Q: The starting design is a nanobody against a globin from Alphaproteobacteria. How does it sit on its target?

Target: MSDEKTITLYEAIGGDATVKALVHRFYQLMDTLPEAAHCRAIHPADLTESEEKFYDYITGYLGGPPVYMQKRGHPMLRRRHFVAEIGPQERDEWLLCFRRAMDETIAHEKLREIIGTPIEKLAHHMQNKE

Nanobody: QWQLVESGGGLVQAGGSLRLSCTASGRIGSSDIMGWYRQTAGNEREWVAFIRDDGFIKYADSVKGRFTISRDNAKNTVYLQMNSLKPEDTAVYYCARIPRTRDRSSRKAYWGQGTPVTVSS

Predicted complex (target, then binder):
Amino acid sequence: MSDEKTITLYEAIGGDATVKALVHRFYQLMDTLPEAAHCRAIHPADLTESEEKFYDYITGYLGGPPVYMQKRGHPMLRRRHFVAEIGPQERDEWLLCFRRAMDETIAHEKLREIIGTPIEKLAHHMQNKE
Amino acid sequence: QWQLVESGGGLVQAGGSLRLSCTASGRIGSSDIMGWYRQTAGNEREWVAFIRDDGFIKYADSVKGRFTISRDNAKNTVYLQMNSLKPEDTAVYYCARIPRTRDRSSRKAYWGQGTPVTVSS
Repeated sequence: MSDEKTITLYEAIGGDATVKALVHRFYQLMDTLPEAAHCRAIHPADLTESEEKFYDYITGYLGGPPVYMQKRGHPMLRRRHFVAEIGPQERDEWLLCFRRAMDETIAHEKLREIIGTPIEKLAHHMQNKE
Repeated sequence: QWQLVESGGGLVQAGGSLRLSCTASGRIGSSDIMGWYRQTAGNEREWVAFIRDDGFIKYADSVKGRFTISRDNAKNTVYLQMNSLKPEDTAVYYCARIPRTRDRSSRKAYWGQGTPVTVSS
């Protein structure tokens, strides 16, 4: 197959506008769903920086501009977001917010599966608190 | 049935104070989060404050410094002291119990009926 333009997952879901909507809705759900309260409790009271970091990460994850590496490229900082210790309840609540945010912002079920499956696997491999 | 009963809402002038109470029908677990949420017409409920028996307390930025959450375990009661009230604090305030549990079927919020607060300018 030859083309002069390769379509990333980032482009397929609607680019920057969709990523912003996804990440914003993810944290709105964490603020509003009591079923996510234990997850909310381990986050800072002000979610602005959390939202910026996750937007940068997701943009790169989807094949968009590599903003996370360009802004935060210190080797010891690049893993902080993915190796943080959380308990099983906080993990489940995090995934609830993410799955629902995807359902609301990404129309195509197959794209949601492609995006979500690796993230769900990563969340299950994070070190859990006892 | 496990229940939460809120009281203390009402009409108050801007700059005034109210104290909300939330009494549980049973013992509140030490790892449970007790919280206050509020809801304005046409909007989703939003978190206001959390408390847990281990001393964990956290506030939404919009109320930090003005609201204080506390609990009295002997009375199974959680309080929200609301000072320096503003018109934007007008909402129905809900108490919630959010259990910590390994049983996923029990991971749900238990709500009170809500107590309306109106702050007039």

A: Every structure and outcome here is a computed prediction, plausible but not checked by measurement. Numbering runs sequentially along each chain, without an antibody scheme.

The binder's Ile33, Phe50, Phe56 and Ile98 cover a target patch formed by Pro34, Ala37, His38, Arg40 and Ala41. Its CDR3 backbone hydrogen-bonds to target His38 and Gln89, while arginines in that loop pair with target Glu90 and Asp92. The framework joins in too, with Tyr37 and Trp111 against target Pro34.

Q: Consider R100H with R107L. Does this mutant raise, lower or preserve binding?

A: It lowers predicted binding, so the start is kept. Binder Arg100 hydrogen-bonds to target His38 and pairs with Glu90, while binder Arg107 pairs with target Asp92. The mutant has no reliable placement, plausibly because both salt bridges are given up.

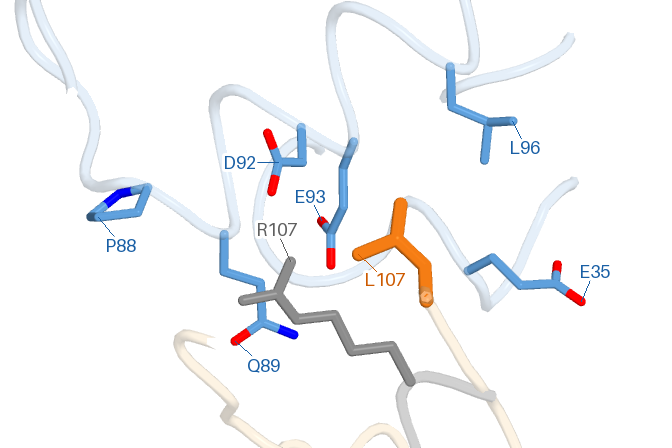
R107L near target Gln89, Asp92 and Glu93, with the old side chain gray, the new one orange and target residues blue. These views use one predicted model apiece and draw its polar contacts as dashes; the text goes by what most predictions agree on, which may be fewer bonds.

Q: Does F50D with Y59D bind more poorly, as my colleague thinks?

A: Yes, far more poorly in the prediction. Binder Phe50 rests against target Ala37 and Arg40, whereas binder Tyr59 only grazes the target. No convincing pose emerges. Trading a packed ring for a charge is the likely cost, though the swaps aren't separated.

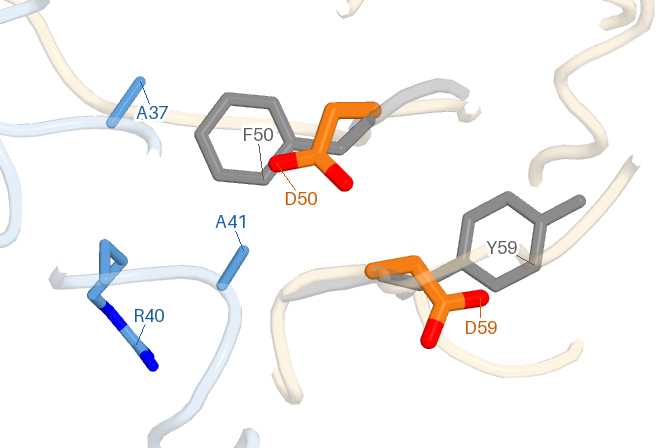
F50D and Y59D overlaid on the earlier pose, with target Ala37, Arg40 and Ala41.

Q: Pick the word for P99A's binding: stronger or weaker?

A: Much weaker, as modelled. Binder Pro99 makes backbone hydrogen bonds to target His38 and Gln89. Alanine could in principle do the same, yet the mutant cannot be placed with confidence, suggesting that proline's ring holds CDR3 in shape.

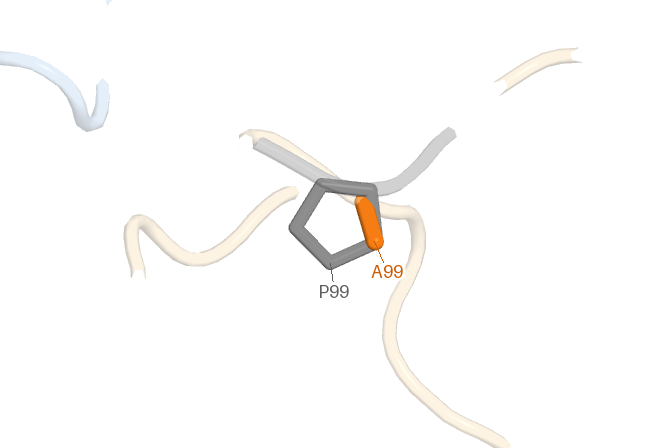
P99A overlaid on the earlier pose, with no target residue near enough to draw.

Q: Would P99G with T101D leave binding unaffected?

A: No, it is expected to drop sharply. Both binder positions hold target Gln89 through their backbone, and the mutant's pose is uncertain. Glycine may loosen the loop, and aspartate brings negative charge toward an acidic surface.

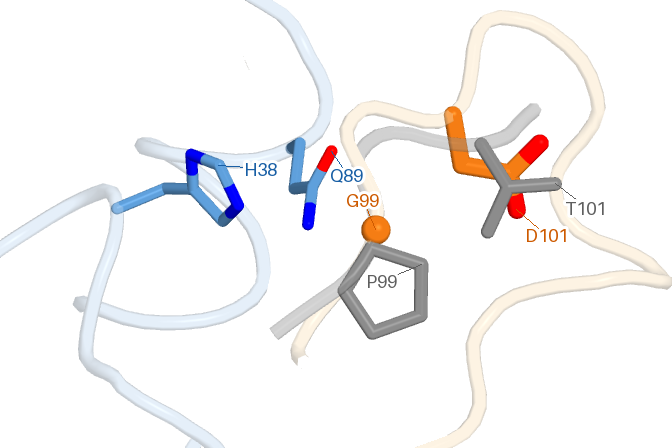
P99G and T101D with target His38 and Gln89.

Q: Take I33G with R100T. Does binding rise, fall or hold?

A: It falls steeply in the prediction, leaving no dependable pose. Glycine removes the side chain covering target Ala37 and His38, and threonine cannot replace arginine's salt bridge to target Glu90. Either loss could matter.

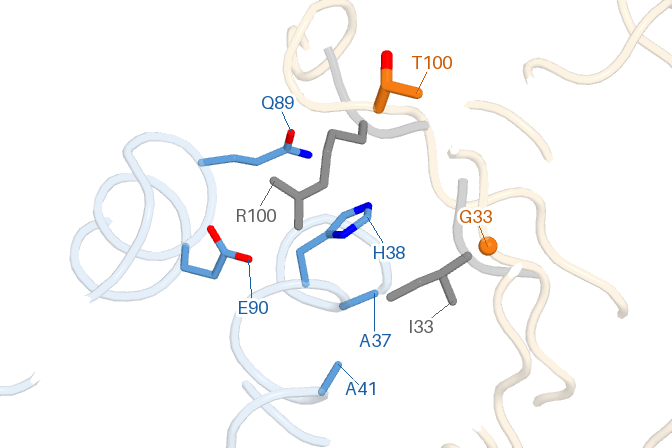
I33G and R100T overlaid on the earlier pose, near target Ala37, His38 and Glu90.

Q: My colleague expects I33L with F56L to bind more poorly. Is that so?

A: No, it is predicted to bind more strongly and becomes the best design so far. Binder Leu33 keeps the packing on target Ala37 and His38 and also reaches Ala41, which binder Leu56 touches as phenylalanine does. Binder Arg52 and Arg104 gain hydrogen bonds to target His38 and Gln127 respectively, while binder Pro99 loses its bond to His38. The leucines may fit the patch better, but neither earns the credit alone.

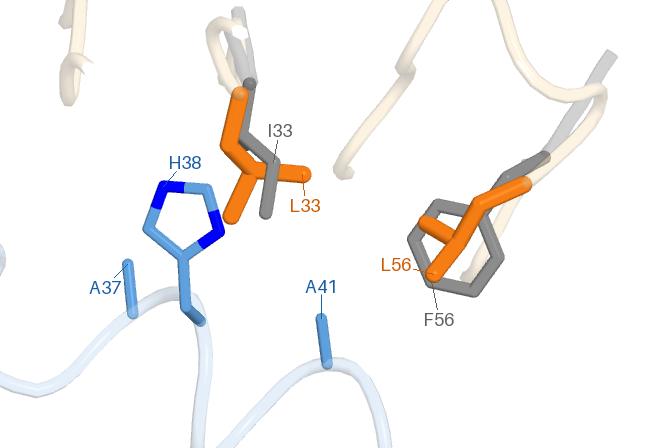
I33L and F56L with target Ala37, His38 and Ala41.

Q: Add P99Y and R104S to that design: stronger or weaker?

A: Far weaker, by prediction. Binder Pro99 bonds to target Gln89, and binder Arg104 contacts target Asp92 and Gln127. The new contacts are unclear, but tyrosine lacks proline's backbone constraint and serine lacks arginine's reach.

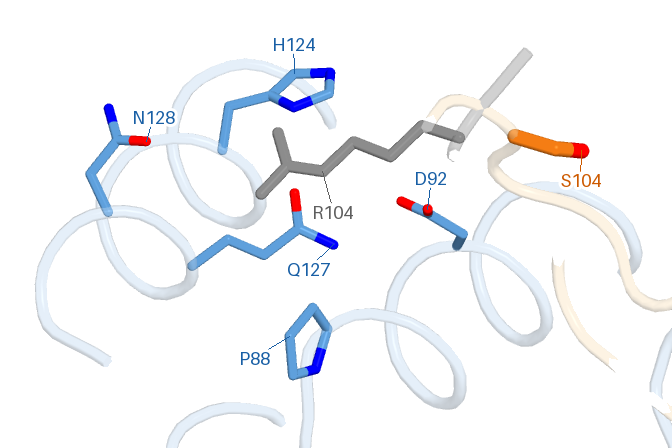
R104S overlaid on the earlier pose, near target Asp92 and Gln127.

Q: Is binding unaffected by I98N?

A: No, computed binding drops heavily. Binder Ile98 nestles against target Pro34, Ala37 and His38. The mutant finds no clear position, perhaps because a short polar side chain gives up that packing without supplying anything in return.

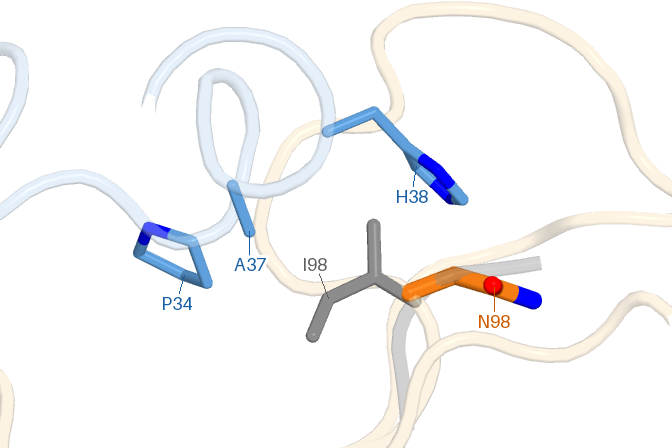
I98N overlaid on the earlier pose, with target Pro34, Ala37 and His38.

Q: Consider L33F with R104Q. Does it raise, lower or preserve binding?

A: It greatly lowers predicted binding, and the pose is unresolved. Phenylalanine may be too bulky where binder Leu33 meets target Ala37, His38 and Ala41, and glutamine removes a positive charge beside target Asp92.

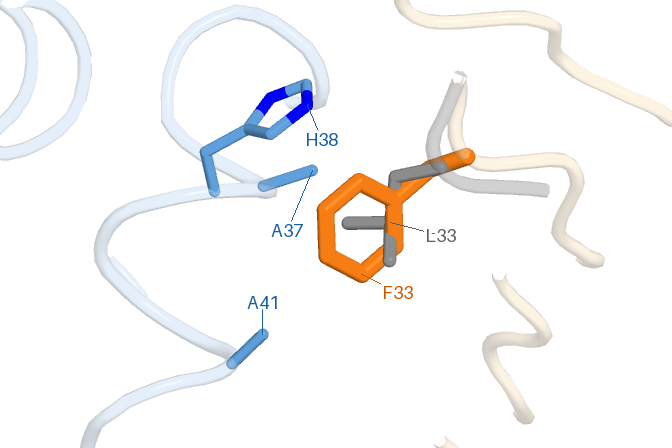
L33F with target Ala37, His38 and Ala41.

Q: My colleague suspects K58R with I98F binds more poorly than the best design so far. Do you agree?

A: Yes, it is modelled as weaker. Binder Arg58 keeps lysine's hydrogen bonds to the backbone of target Ala41 and His43. Binder Phe98 keeps its backbone bond to target His38 and packs against Pro34 and Ala37, but no longer against His38. Hydrogen bonds from binder Trp47 to target Asp31 and binder Arg52 to target His38 also disappear, so the larger side chains may nudge the interface out of register.

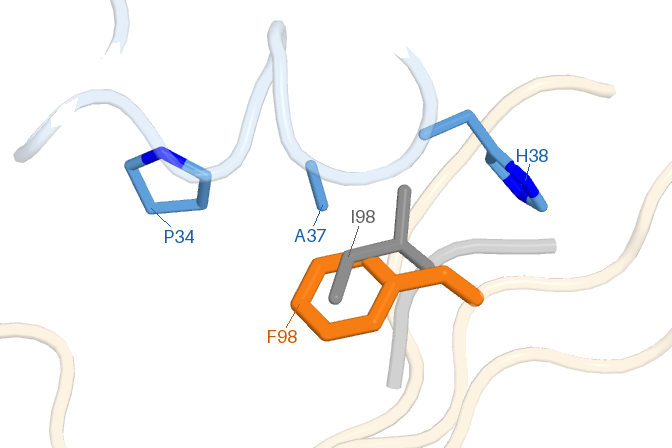
I98F with target Pro34, Ala37 and His38.

Q: Which word fits K58I with P99S: stronger or weaker?

A: Weaker, by a wide predicted margin, with no trustworthy pose. Isoleucine cannot make lysine's hydrogen bonds to the target backbone, and serine probably relaxes the loop that binder Pro99 stiffens.

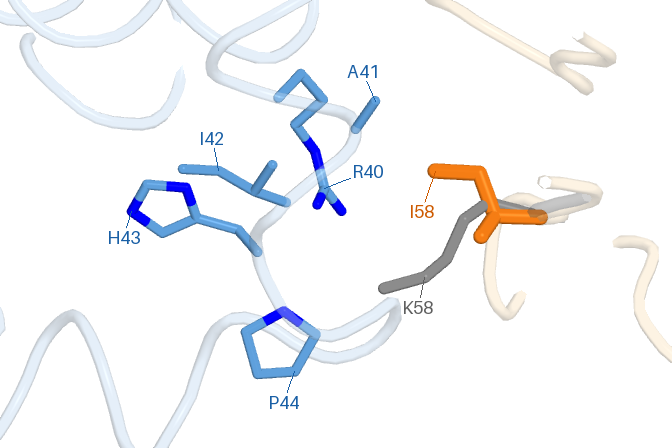
K58I near target Arg40, Ala41 and His43.

Q: Would I98K leave binding unchanged?

A: No, on this design predicted binding drops steeply. The swap removes isoleucine's fit against target Pro34, Ala37 and His38, and without a settled pose the contacts cannot say what lysine does instead.

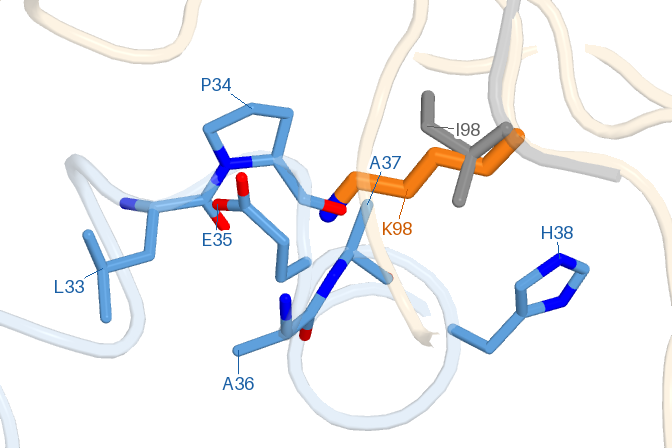
I98K overlaid on the earlier pose, near target Pro34, Glu35, Ala37 and His38.

Q: Take R52Y with T101S. Does binding go up, go down or hold?

A: It goes up in the prediction, making this the best design so far. Binder Tyr52 keeps arginine's hydrogen bond to target His38 and adds packing on His38 and Ala41, while binder Ser101 keeps the backbone bond to target Gln89. Binder Pro99 regains its bond to His38, though binder Leu33, Leu56 and Lys58 lose contacts with Ala41. The ring's packing is a plausible cause, but it isn't isolated.

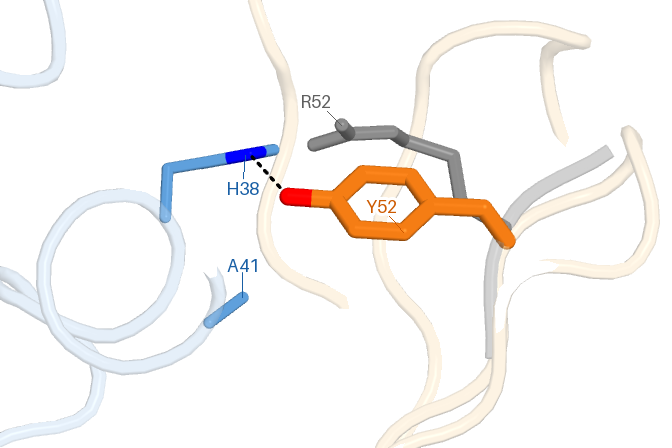
R52Y with target His38 and Ala41.

Q: Does I98L weaken that design, as my colleague believes?

A: Yes, predicted binding is far poorer, with no secure placement. Leucine is as hydrophobic as isoleucine but branches farther from the backbone, so shape seems to matter against target Pro34, Ala37 and His38.

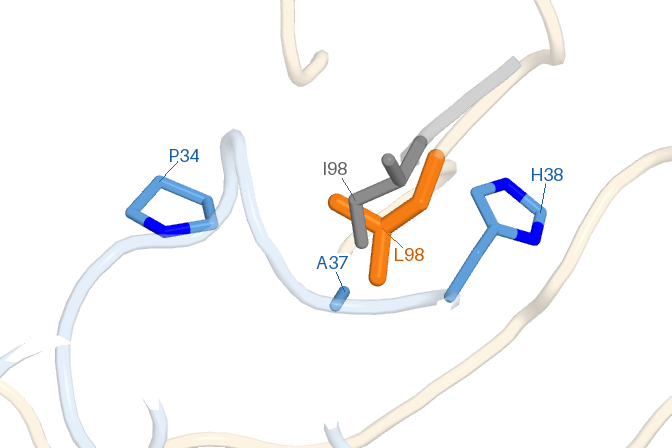
I98L with target Pro34, Ala37 and His38.

Q: And I98W with R102H: stronger or weaker?

A: Much weaker as computed, and the pose is in doubt. Binder Arg102 has no steady contact with the target, so suspicion falls on tryptophan crowding the space of binder Ile98, though an effect of histidine on the loop is possible.

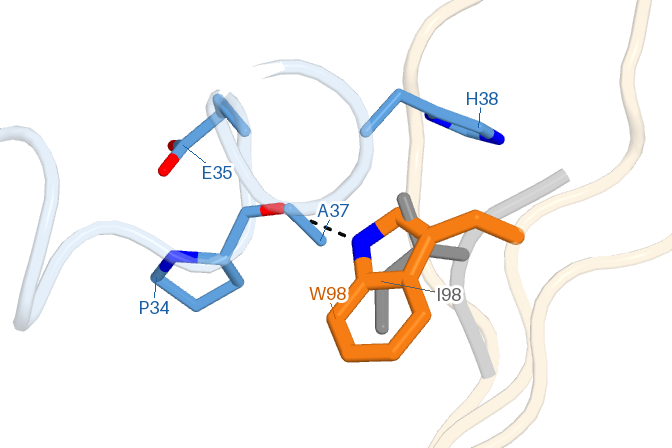
I98W with target Pro34, Glu35, Ala37 and His38.

Q: Is it true that F50Y with A109T leaves binding unaffected?

A: No, a large drop is predicted. Binder Phe50 lies against target Ala37, Arg40 and Ala41, and binder Ala109 against target Pro34. Each swap adds bulk and a hydroxyl where there may be little room, but no firm pose confirms this.

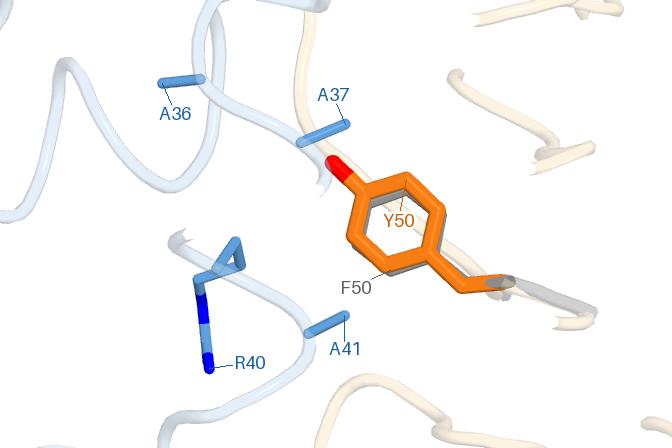
F50Y overlaid on the earlier pose, near target Ala37, Arg40 and Ala41.

Q: Consider I98K on the design carrying Tyr52 and Ser101. Does it raise, lower or preserve binding?

A: It raises predicted binding and is carried forward. Binder Lys98 keeps isoleucine's contacts with target Ala37 and His38. It leaves target Pro34, but packs on Glu35, hydrogen-bonds to that residue's backbone and forms a salt bridge with Glu93.

The same swap fares badly alongside binder Arg52 and Thr101, so its value depends on its neighbours. Perhaps replacing Arg52 makes another positive charge near target His38 tolerable.

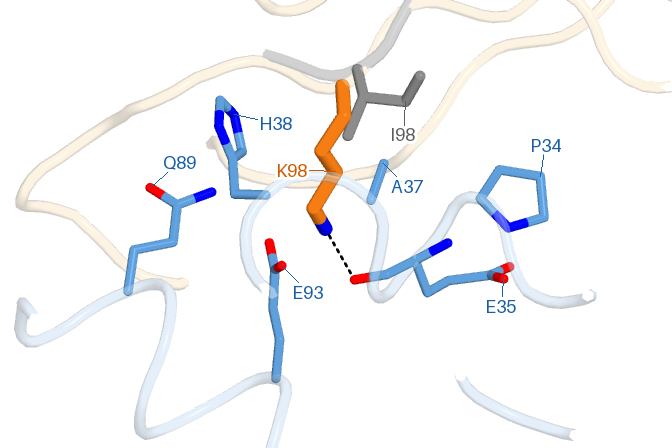
I98K near target Glu35, Ala37, His38 and Glu93.

Q: My colleague thinks R100N with R104V binds more poorly. What is your view?

A: The prediction agrees, and the loss is large. The swaps remove salt bridges to target Glu90 and Asp92, which probably explains why the mutant has no well-defined pose.

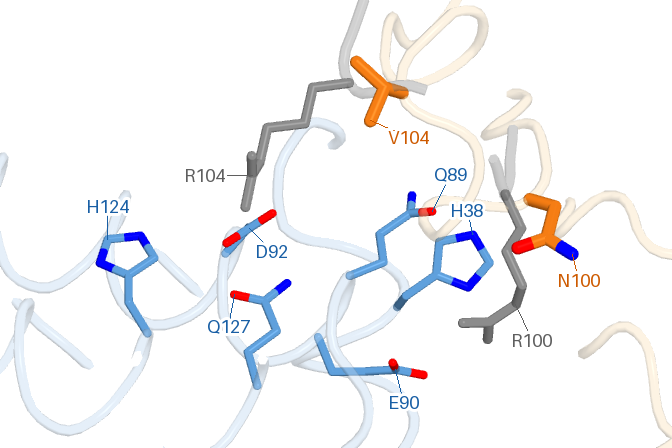
R100N and R104V overlaid on the earlier pose, near target His38, Glu90 and Asp92.

Q: Which design is best overall?

A: The one carrying I33L, R52Y, F56L, I98K and T101S. It is predicted to bind far better than the start, with moderate confidence in its interface.

Its sequence is: QWQLVESGGGLVQAGGSLRLSCTASGRIGSSDLMGWYRQTAGNEREWVAFIYDDGLIKYADSVKGRFTISRDNAKNTVYLQMNSLKPEDTAVYYCARKPRSRDRSSRKAYWGQGTPVTVSS

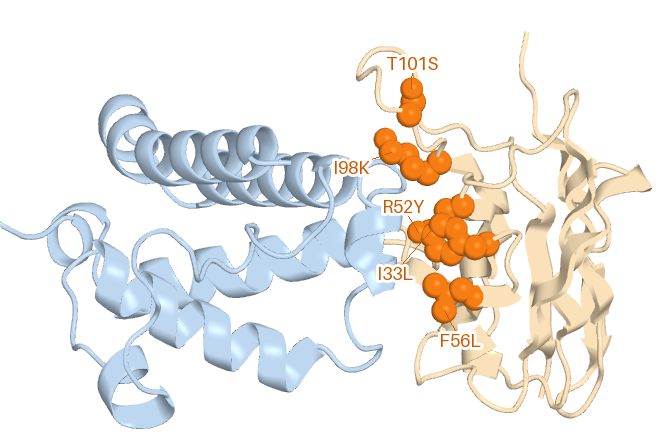
The final complex, with the target pale blue, the binder pale orange and side chains that differ from the start as orange spheres.

Q: What does this target want from a binder?

A: The predictions favor close packing around target Ala37, His38 and Ala41, supplied by binder Leu33, Phe50 and Tyr52. They also favor positive charge facing the acidic helix: binder Lys98 to target Glu93, Arg100 to Glu90, and Arg104 and Arg107 to Asp92. Lysine at 98 is favored only alongside Tyr52 and Ser101; otherwise isoleucine beats every alternative tried.

They favor keeping binder Pro99, whose backbone bonds to target His38 and Gln89, and binder Lys58, which bonds to the target backbone. The binder's framework aromatics Tyr37, Trp47 and Trp111 complete the interface, though no swap tests them.

They argue against replacing that proline, stripping the contacting CDR3 arginines, putting polar groups at binder position 50, or placing large rings at 33 or 98. Apart from the proline, those warnings rest on paired swaps, so each position's share is uncertain.